# Editing a nanobody against a MoaF-like domain

The starting design is a nanobody whose CDR loops all reach the target, a MoaF-like domain-containing protein from Pseudomonadota, settling against its strands and neighbouring loops. The structures are predictions, and each edit's effect is inferred from computation rather than measured.

Target: MTDTAFPATGHVFKADYGDPVFRVAFDADGKTLRWAPFAAEDFEAAATTETYKATYIRPGVFMVTWQEADGVTVAHVEDFENDTVHAAITLPDHKFLTLTGSWTRLD

Starting nanobody: QVQLVESGGGLVQAGGSLTLSCVASGRLPGIKTMGWFRQAPGKEREFVAAINLFLGETNYADSVKGRFTISRDDAKNTVYLQMNSLKPEETAVYYCAAGTNSDLSPDPDEYNYWGQGTQVTVSS

The two are predicted to dock like this:
Amino acid sequence: MTDTAFPATGHVFKADYGDPVFRVAFDADGKTLRWAPFAAEDFEAAATTETYKATYIRPGVFMVTWQEADGVTVAHVEDFENDTVHAAITLPDHKFLTLTGSWTRLD
Amino acid sequence: QVQLVESGGGLVQAGGSLTLSCVASGRLPGIKTMGWFRQAPGKEREFVAAINLFLGETNYADSVKGRFTISRDDAKNTVYLQMNSLKPEETAVYYCAAGTNSDLSPDPDEYNYWGQGTQVTVSS
């Protein structure tokens, strides 16, 4: 355990950037998450699994990172105190996106 | 495992408009990109447009920019191609394609799944 416990473990969050909007489920193992478009009618059928690392920054704020199978790289700043998320996303063709949205627990 | 079914093709007069639909069925968790290609008789398959299913980023062939719009409906697993100001040289079979890579490639070899195609005929 490298830091204060990650508060999202075992819980489901909505990452709402306006467009896109995602459902993000953090598995109870503390190692994997599953995600899909929020509008998906069947989350389990639509979801993709990622292995992530959560890094404690300060109380209520974590950096959460993962790399997807095709090389997409995601860095989140997840602010559980203010209910915000900031994402930096690099795509395989080197396009770079930054998104800011709301980060709210659904369960 | 993924099936793509196009619809919306038909006959239209030059300058007219047409909307194509592609419904994806089956398990989709690895599919990140969907797009449209077209093929006229005796020609190679030509890139038209692609969209990132999750982030909404798009790529268009130069020949269709400003006239065609690709869009998605996440709830229905459907991608649309709105084609405006159609020209007779755009007569072709239009194919829906899907790929596991997010790079919106114009290269048909980067797409893993293909529909059967829908005929668009633009009369002069």
């Amino acid at each position: 355990m490298t830091d204060t416990a990650f508060p999202a473990t075992g819980h489901v969050f909505k990452a709402d950037y306006g467009d896109p909007v995602f459902r993000v489920a953090f598995d109870a193992d503390g190692k994997t998450l599953r995600w899909a478009p929020f509008a998906a009618e069947d989350f389990e059928a639509a979801a993709t699994t990622e292995t992530y690392k959560a890094t404690y920054i300060r109380p209520g704020v974590f950096m959460v990172t993962w790399q997807e199978a095709d090389g997409v790289t995601v860095a989140h700043v997840e602010d559980f105190e203010n209910d915000t998320v900031h994402a930096a996303i690099t795509l395989p063709d080197h396009k770079f996106l930054t998104l800011t949205g709301s980060w709210t627990r659904l369960d | 495992q993924v099936q793509l079914v196009e619809s919306g093709g038909g006959l239209v007069q030059a300058g007219g408009s047409l909307t194509l639909s592609c419904v994806a069925s089956g398990r989709l968790p690895g599919i990140k990109t969907m797009g449209w290609f077209r093929q006229a008789p005796g020609k190679e398959r030509e890139f038209v447009a692609a969209i990132n299913l999750f982030l909404g980023e798009t790529n268009y062939a130069d020949s269709v920019k400003g006239r065609f719009t690709i869009s998605r409906d996440d709830a229905k697993n459907t991608v649309y191609l709105q084609m405006n100001s159609l020209k007779p040289e755009e007569t072709a079979v239009y194919y829906c394609a899907a790929g596991t890579n997010s790079d919106l490639s114009p290269d048909p070899d980067e797409y893993n799944y293909w529909g059967q195609g829908t005929q668009v005929t633009v009369s002069s």

Numbering runs sequentially along each chain, not by an antibody scheme. In CDR1, the backbone of Pro29 hydrogen-bonds to target Thr48, and Lys32 forms salt bridges with target Glu68 and Asp70. In CDR2, Phe54 lies against target Phe22, Trp35 and Pro37, Leu55 against target Ile89, Leu91 and Leu97, and Glu57 against that same Leu97. In CDR3, Ser102 hydrogen-bonds to target Asp70 and touches target Pro92, while Asp103 rests on target Asp93. From the framework, Arg72 pairs with target Asp19 and Asp74 meets target Pro37.

Each mutant carries one edit to the nanobody and is compared with the baseline, the best design up to that point.

## Lys32 to Arg

Changing Lys32 to Arg in CDR1 is predicted to be neutral. Arginine keeps the positive charge and the salt bridges to target Glu68 and Asp70, though it no longer packs against Asp70. Binder Asp103 also loses touch with target Asp93. Neither change makes an evident difference, and lysine stays.

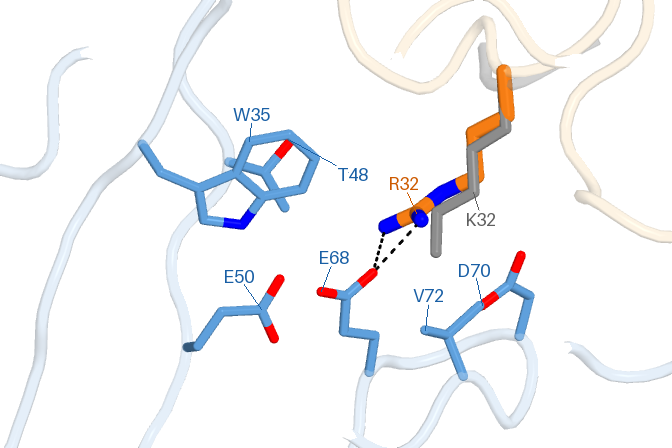
Lys32 to Arg, with the old side chain in gray, the new in orange and target residues, including Glu68 and Asp70, in blue. In every panel, a dashed line is a polar contact in that particular model; the text goes by what most predictions agree on, which may be fewer bonds.

## Thr100 to Tyr

With Thr100 changed to Tyr in CDR3, predicted affinity is about the same. Threonine only grazes target Asp70, and the much larger tyrosine does no more. The ring finds no new partner, and the edit is dropped.

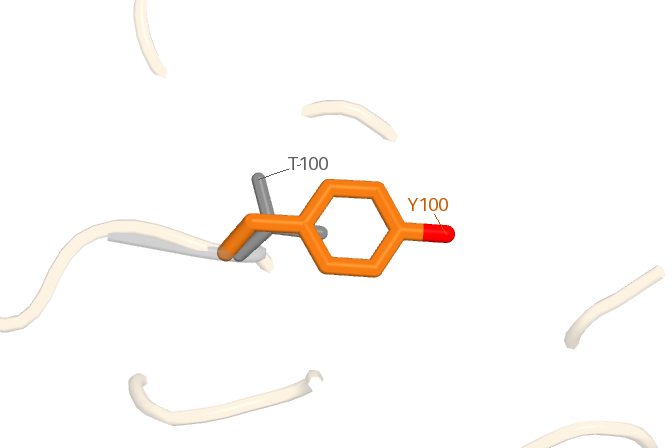
Thr100 to Tyr, with no target residue near enough to draw.

## Ser102 to Pro

Ser102 to Pro, also in CDR3, brings a large predicted loss. Serine hydrogen-bonds to target Asp70 through both backbone and side chain, and leans on target Pro92. Proline has neither an amide hydrogen nor a hydroxyl to offer a carboxylate, which probably accounts for the loss. The mutant cannot be placed reliably on the target, so its contacts are unknown. Serine is kept.

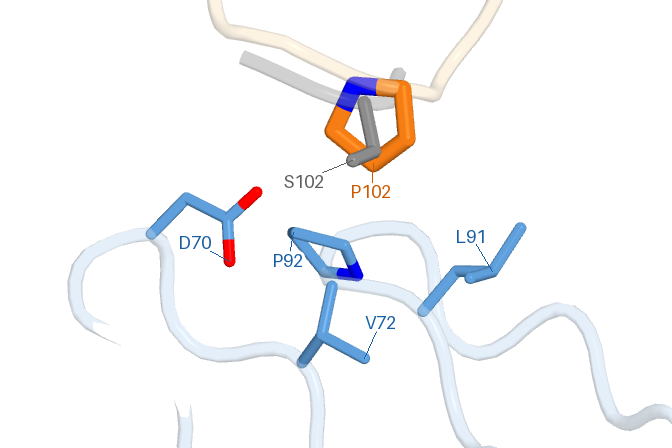
Ser102 to Pro beside target Asp70, Val72, Leu91 and Pro92.

## Leu55 to Asn

The Leu55 to Asn mutant is a far poorer predicted binder. This CDR2 leucine sits on the hydrophobic patch of target Ile89, Leu91 and Leu97. Asparagine is similar in size but polar, and would presumably give up its water without finding hydrogen-bond partners there. No dependable pose emerges to check this against, and leucine remains.

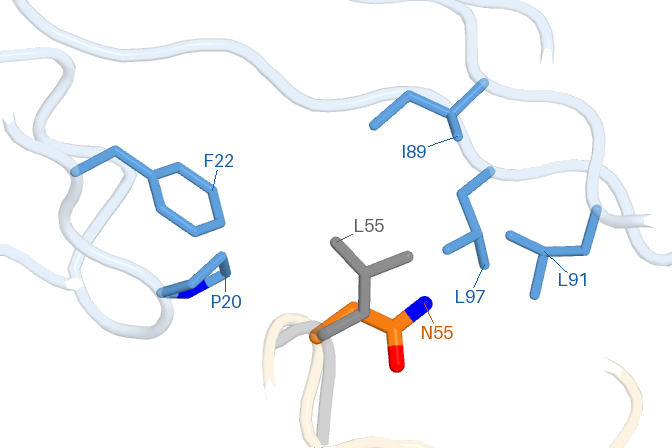
Leu55 to Asn, laid onto the earlier design's pose, near target Ile89, Leu91 and Leu97.

## Ser102 to Gly

Ser102 to Gly is predicted to be deleterious. The mutant's placement is uncertain, so the explanation rests on chemistry. Glycine lacks the hydroxyl that binds target Asp70 and loosens the loop, but retains a backbone NH, which may be why it costs less than proline. The baseline keeps its serine.

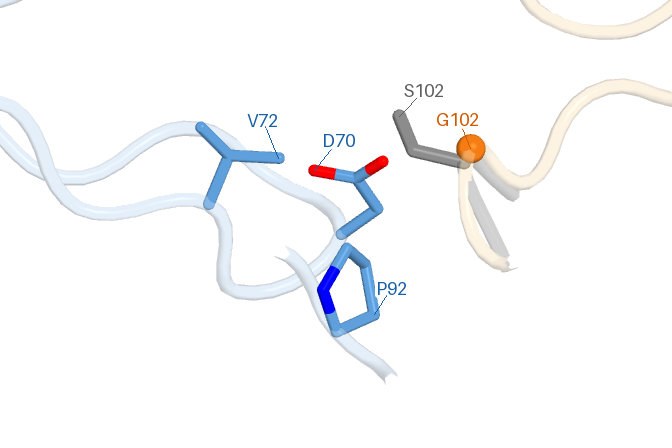
Ser102 to Gly near target Asp70, Val72 and Pro92.

## Leu28 to Val

Shortening Leu28 to Val in CDR1 leaves predicted affinity essentially unchanged. Leucine just brushes target Ala45, and valine makes no consistent contact. There seems to be little side-chain packing to lose here, and the edit is not adopted.

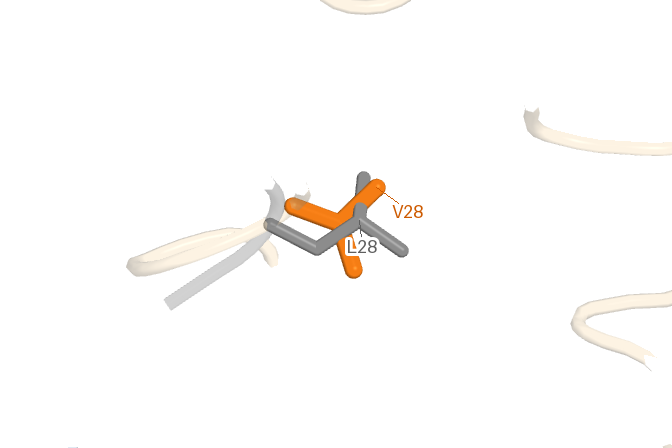
Leu28 to Val, with no target residue within drawing range.

## Thr58 to Ser

Thr58 to Ser, in CDR2, is predicted to have little effect. Removing the methyl group ends a marginal contact with target Lys95, which apparently contributes little. Threonine stays.

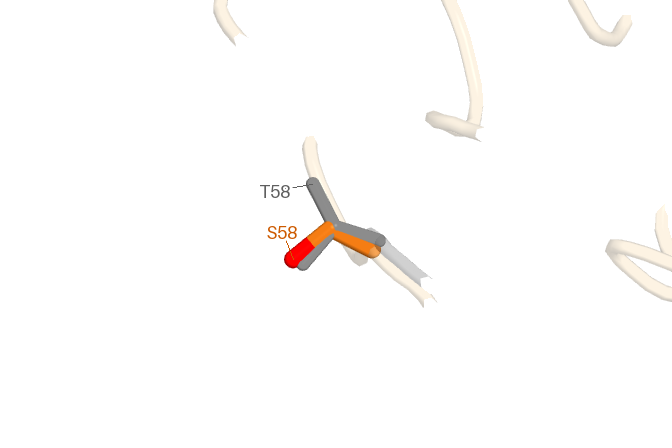
Thr58 to Ser, with no target residue close enough to show.

## Leu55 to Met

Predicted affinity is lower when Leu55 becomes Met, though the drop is smaller than with asparagine. The model gives no trustworthy pose. Methionine is still hydrophobic, but longer, unbranched and more flexible, so the patch at target Ile89, Leu91 and Leu97 probably selects for shape as well as nonpolar character. Leucine is retained.

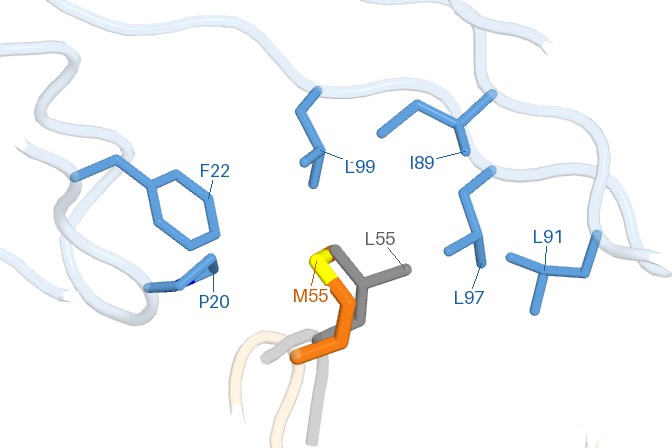
Leu55 to Met among target residues including Ile89, Leu91, Leu97 and Leu99.

## Glu57 to Leu

Changing Glu57 to Leu in CDR2 gives a predicted gain. Glutamate lies against target Leu97, a poor neighbour for a charge. Leucine keeps that contact and adds packing on target Lys95, whose long aliphatic stem can suit a nonpolar partner.

CDR3 also engages further: Ser102 now touches target Leu91, while Asp103 meets target Pro92 and hydrogen-bonds to the backbone of target Asp93. The gain may come from both loops. This mutant becomes the baseline.

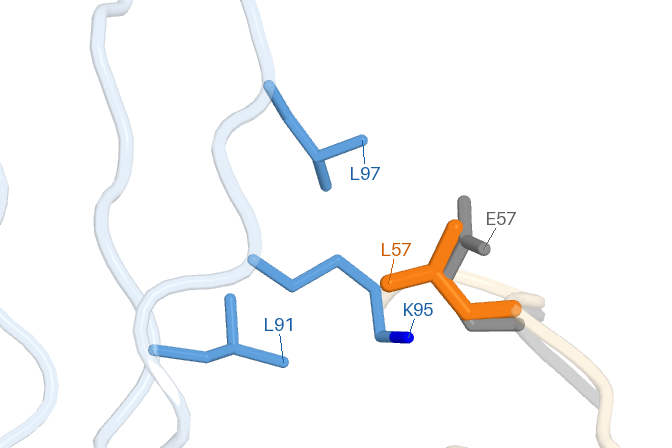
Glu57 to Leu beside target Leu91, Lys95 and Leu97.

## Pro29 to Val

Pro29 to Val makes no appreciable difference to predicted affinity. In the current baseline, this CDR1 proline rests on target Ala46. Valine only skims the target from Ala45 to Thr48, and binder Leu57 slips off target Lys95. Exchanging one compact hydrophobic side chain for another seems to achieve little, so the baseline stands.

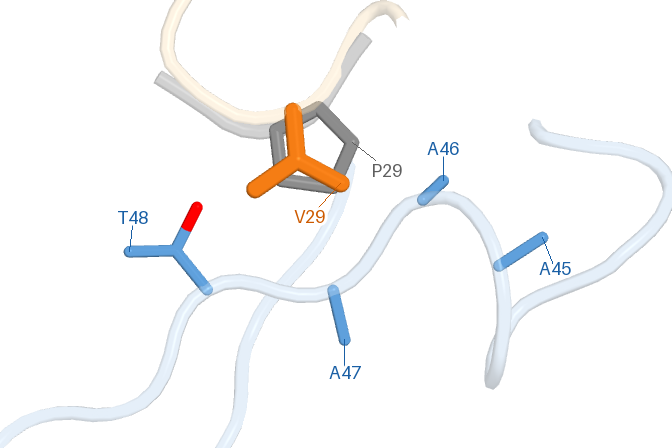
Pro29 to Val alongside target Ala45, Ala46, Ala47 and Thr48.

## Asp103 to Thr

Asp103 to Thr, in CDR3, is predicted to be beneficial. Aspartate packs against target Pro92 and Asp93 and hydrogen-bonds to the latter's backbone, but in doing so brings like charges together. Threonine keeps the packing and gives up both the hydrogen bond and the charge. Relief of repulsion probably outweighs the lost bond, and Thr103 joins Leu57 in the baseline.

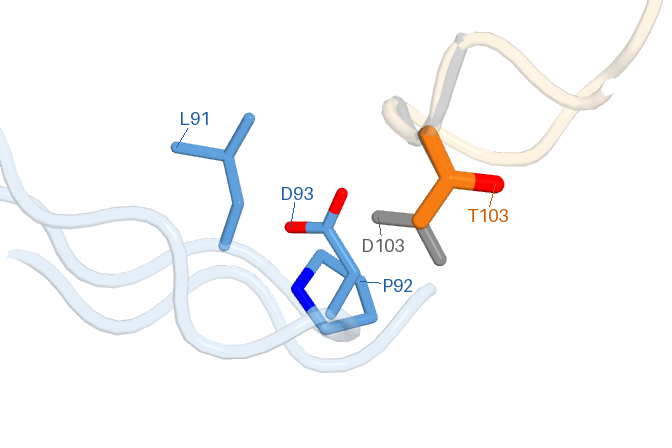
Asp103 to Thr next to target Leu91, Pro92 and Asp93.

## Pro29 to Gly

The Pro29 to Gly mutant is a better predicted binder. By this stage proline has only glancing contact with target Ala45 to Thr48. With glycine, the backbones of binder Leu28 and Gly29 both hydrogen-bond to the backbone of target Ala45, and the backbone of binder Gly30 bonds to target Thr48. Binder Leu57 meanwhile leaves target Leu97.

Valine also removed the proline ring, without benefit, so the likely advantage is glycine's small size and conformational freedom, which let the main chains approach. Gly29 is carried forward.

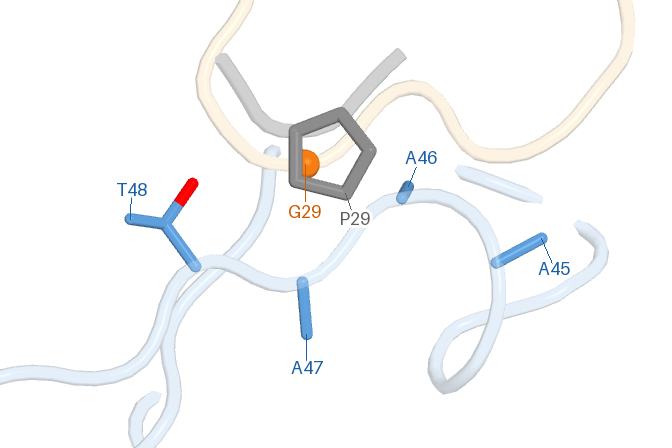
Pro29 to Gly by the target stretch from Ala45 to Thr48.

## Asp109 to Glu

Lengthening Asp109 to Glu in CDR3 is predicted to be neutral. The charge is conserved and neither side chain has a persistent contact with the target, so the interface has little reason to respond. Aspartate stays.

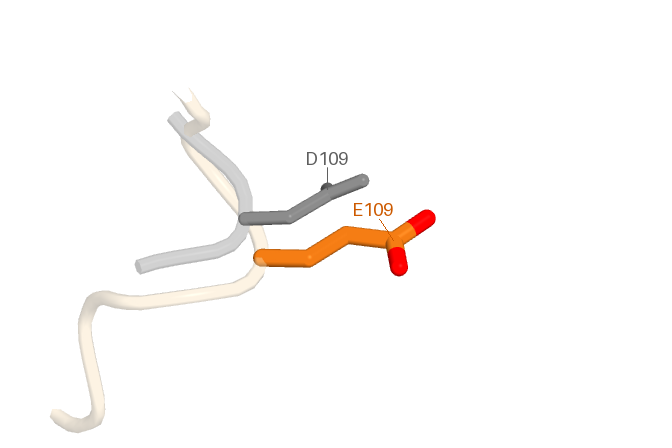
Asp109 to Glu, with no target residue near enough to appear.

## Phe54 to Leu

Phe54 to Leu, in CDR2, results in a predicted loss. Leucine touches the same target residues as phenylalanine, Phe22, Trp35 and Pro37, so the contacts do not explain the outcome. Its branched shape may fit this ring-lined surface less well, but that is conjecture. The edit is discarded.

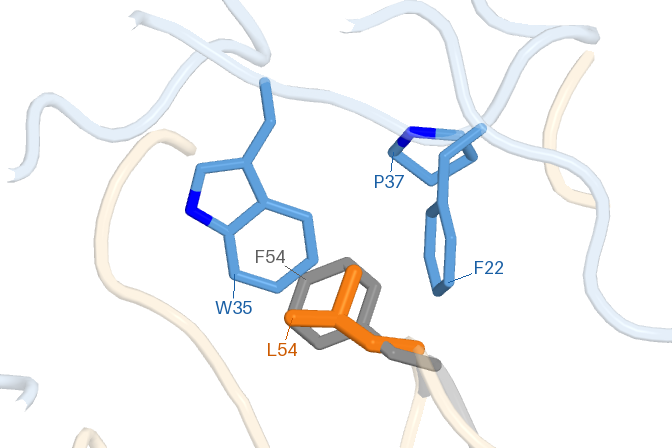
Phe54 to Leu against target Phe22, Trp35 and Pro37.

## Gly26 to Leu

Replacing Gly26 with Leu in CDR1 lowers predicted affinity. Glycine makes only faint contact with target Ala45, and leucine makes none that lasts. The more telling changes lie further along the loop, where Leu28 loses its backbone bond to target Ala45 and Gly30 its bond to target Thr48. Binder Leu57 regains target Leu97, evidently without compensating. Gly26 probably permits the loop shape those bonds require, and it is kept.

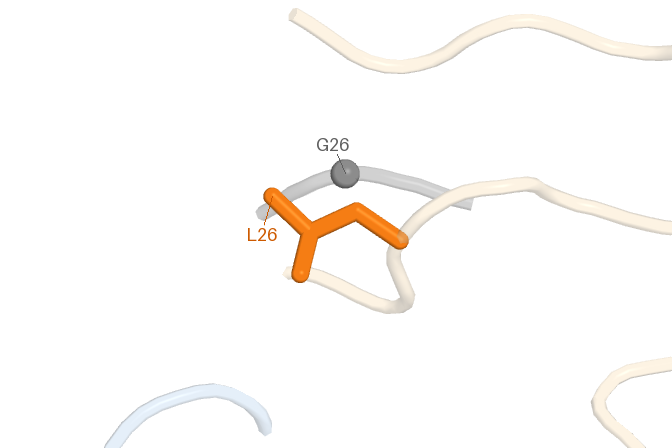
Gly26 to Leu, with the old binder laid onto the new pose and no target residue close enough to draw.

## Phe54 to Tyr

Predicted affinity holds steady when Phe54 becomes Tyr. The ring still lies against target Phe22, Trp35 and Pro37, and the added hydroxyl picks up no hydrogen bond to the target. Phenylalanine remains in the baseline.

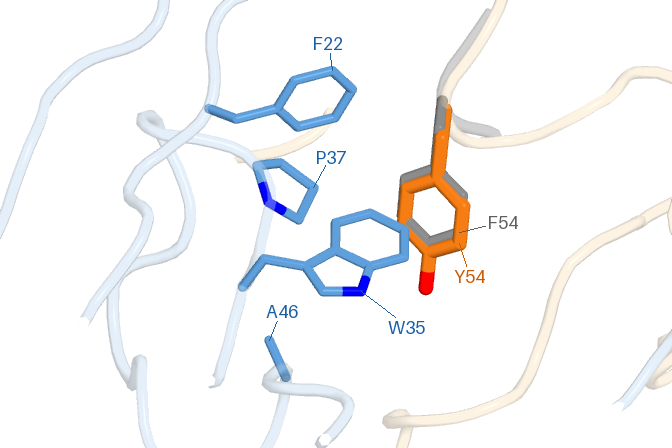
Phe54 to Tyr near target Phe22, Trp35, Pro37 and Ala46.

## Lys32 to Arg, with Gly29, Leu57 and Thr103

On this baseline, Lys32 to Arg is predicted to be strongly deleterious. As before, arginine preserves the salt bridges to target Glu68 and Asp70 and gives up lysine's packing on Asp70. Binder Leu57 also recovers its contact with target Leu97.

The local changes match those of the earlier, neutral mutant, so they cannot explain the difference. Perhaps the rearranged CDR1 leaves less room for a guanidinium group, although none of the intervening edits can be singled out. Lysine stays.

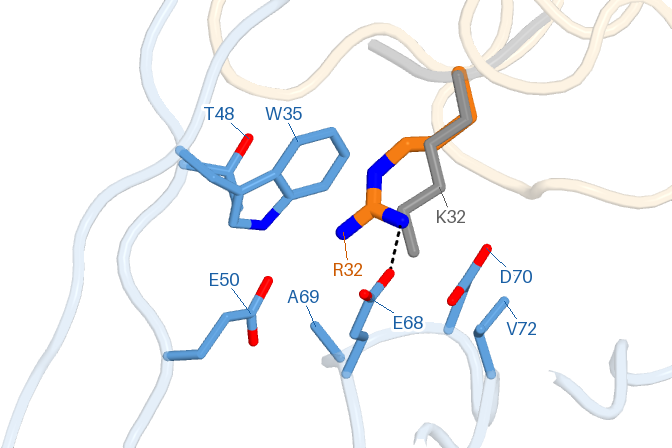
Lys32 to Arg amid target residues including Trp35, Glu50, Glu68 and Asp70.

## Phe54 to Ala

Cutting Phe54 back to Ala produces a predicted gain. Alanine still packs on target Phe22 and Trp35 but no longer reaches target Pro37, and no new contact accounts for the improvement. A methyl group may let CDR2 settle more comfortably. Size alone is not the answer, however, since leucine fares worse than either aromatic residue. Ala54 enters the baseline.

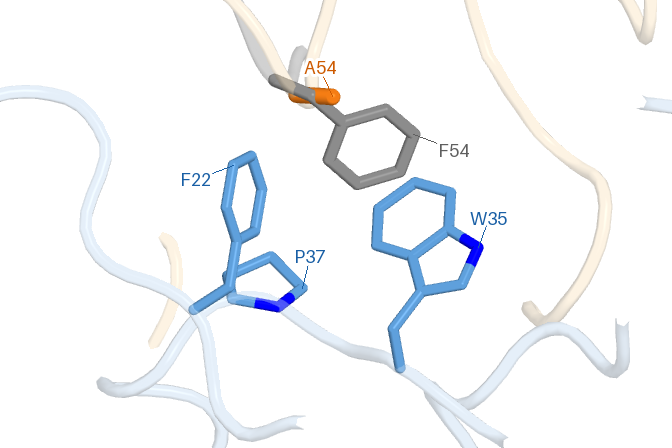
Phe54 to Ala facing target Phe22, Trp35 and Pro37.

## The resulting design

The best design carries Pro29 to Gly, Phe54 to Ala, Glu57 to Leu and Asp103 to Thr. It is a far better predicted binder than the starting nanobody, and its interface is modelled with confidence.

Final nanobody: QVQLVESGGGLVQAGGSLTLSCVASGRLGGIKTMGWFRQAPGKEREFVAAINLALGLTNYADSVKGRFTISRDDAKNTVYLQMNSLKPEETAVYYCAAGTNSTLSPDPDEYNYWGQGTQVTVSS

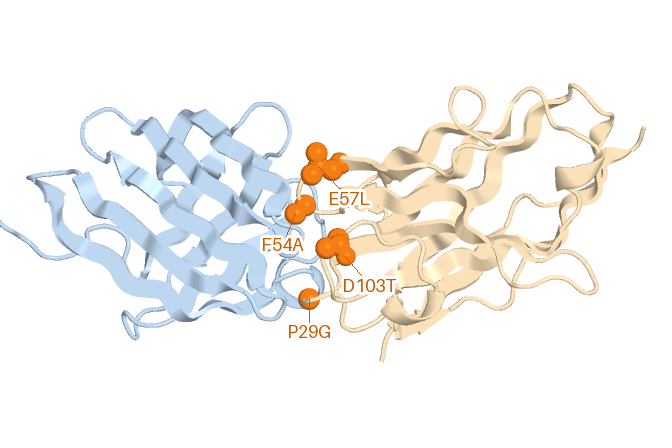
The whole final complex, with the target in pale blue, the binder in pale orange and side chains that differ from the start as orange spheres.

## What this target wants from a binder

Around the target's acidic loops, the predictions favor Lys32 to pair with target Glu68 and Asp70, and Ser102 to bond to that aspartate through both backbone and hydroxyl. At binder position 103 they favor uncharged threonine over an aspartate that crowds target Asp93.

On the hydrophobic strands, they favor leucine at binder position 55, which ends up on target Leu91 and Leu97, and another at 57, against target Lys95. Alanine is the best residue tried at binder position 54, where target Phe22 and Trp35 do not require an aromatic partner.

Along target Ala45 to Thr48, the preference is for main-chain hydrogen bonds from binder residues 28 to 30, apparently enabled by glycines at 26 and 29. Framework Arg72 and Asp74 retain their contacts with target Asp19 and Pro37 respectively, but their importance is untested.

In the binder, the predictions argue against proline or glycine at 102, asparagine or methionine at 55, and leucine at 26 or 54. Arginine at 32 is also best avoided: harmless at the start, it is predicted to be very costly later, so even a conservative edit needs rechecking as the interface changes.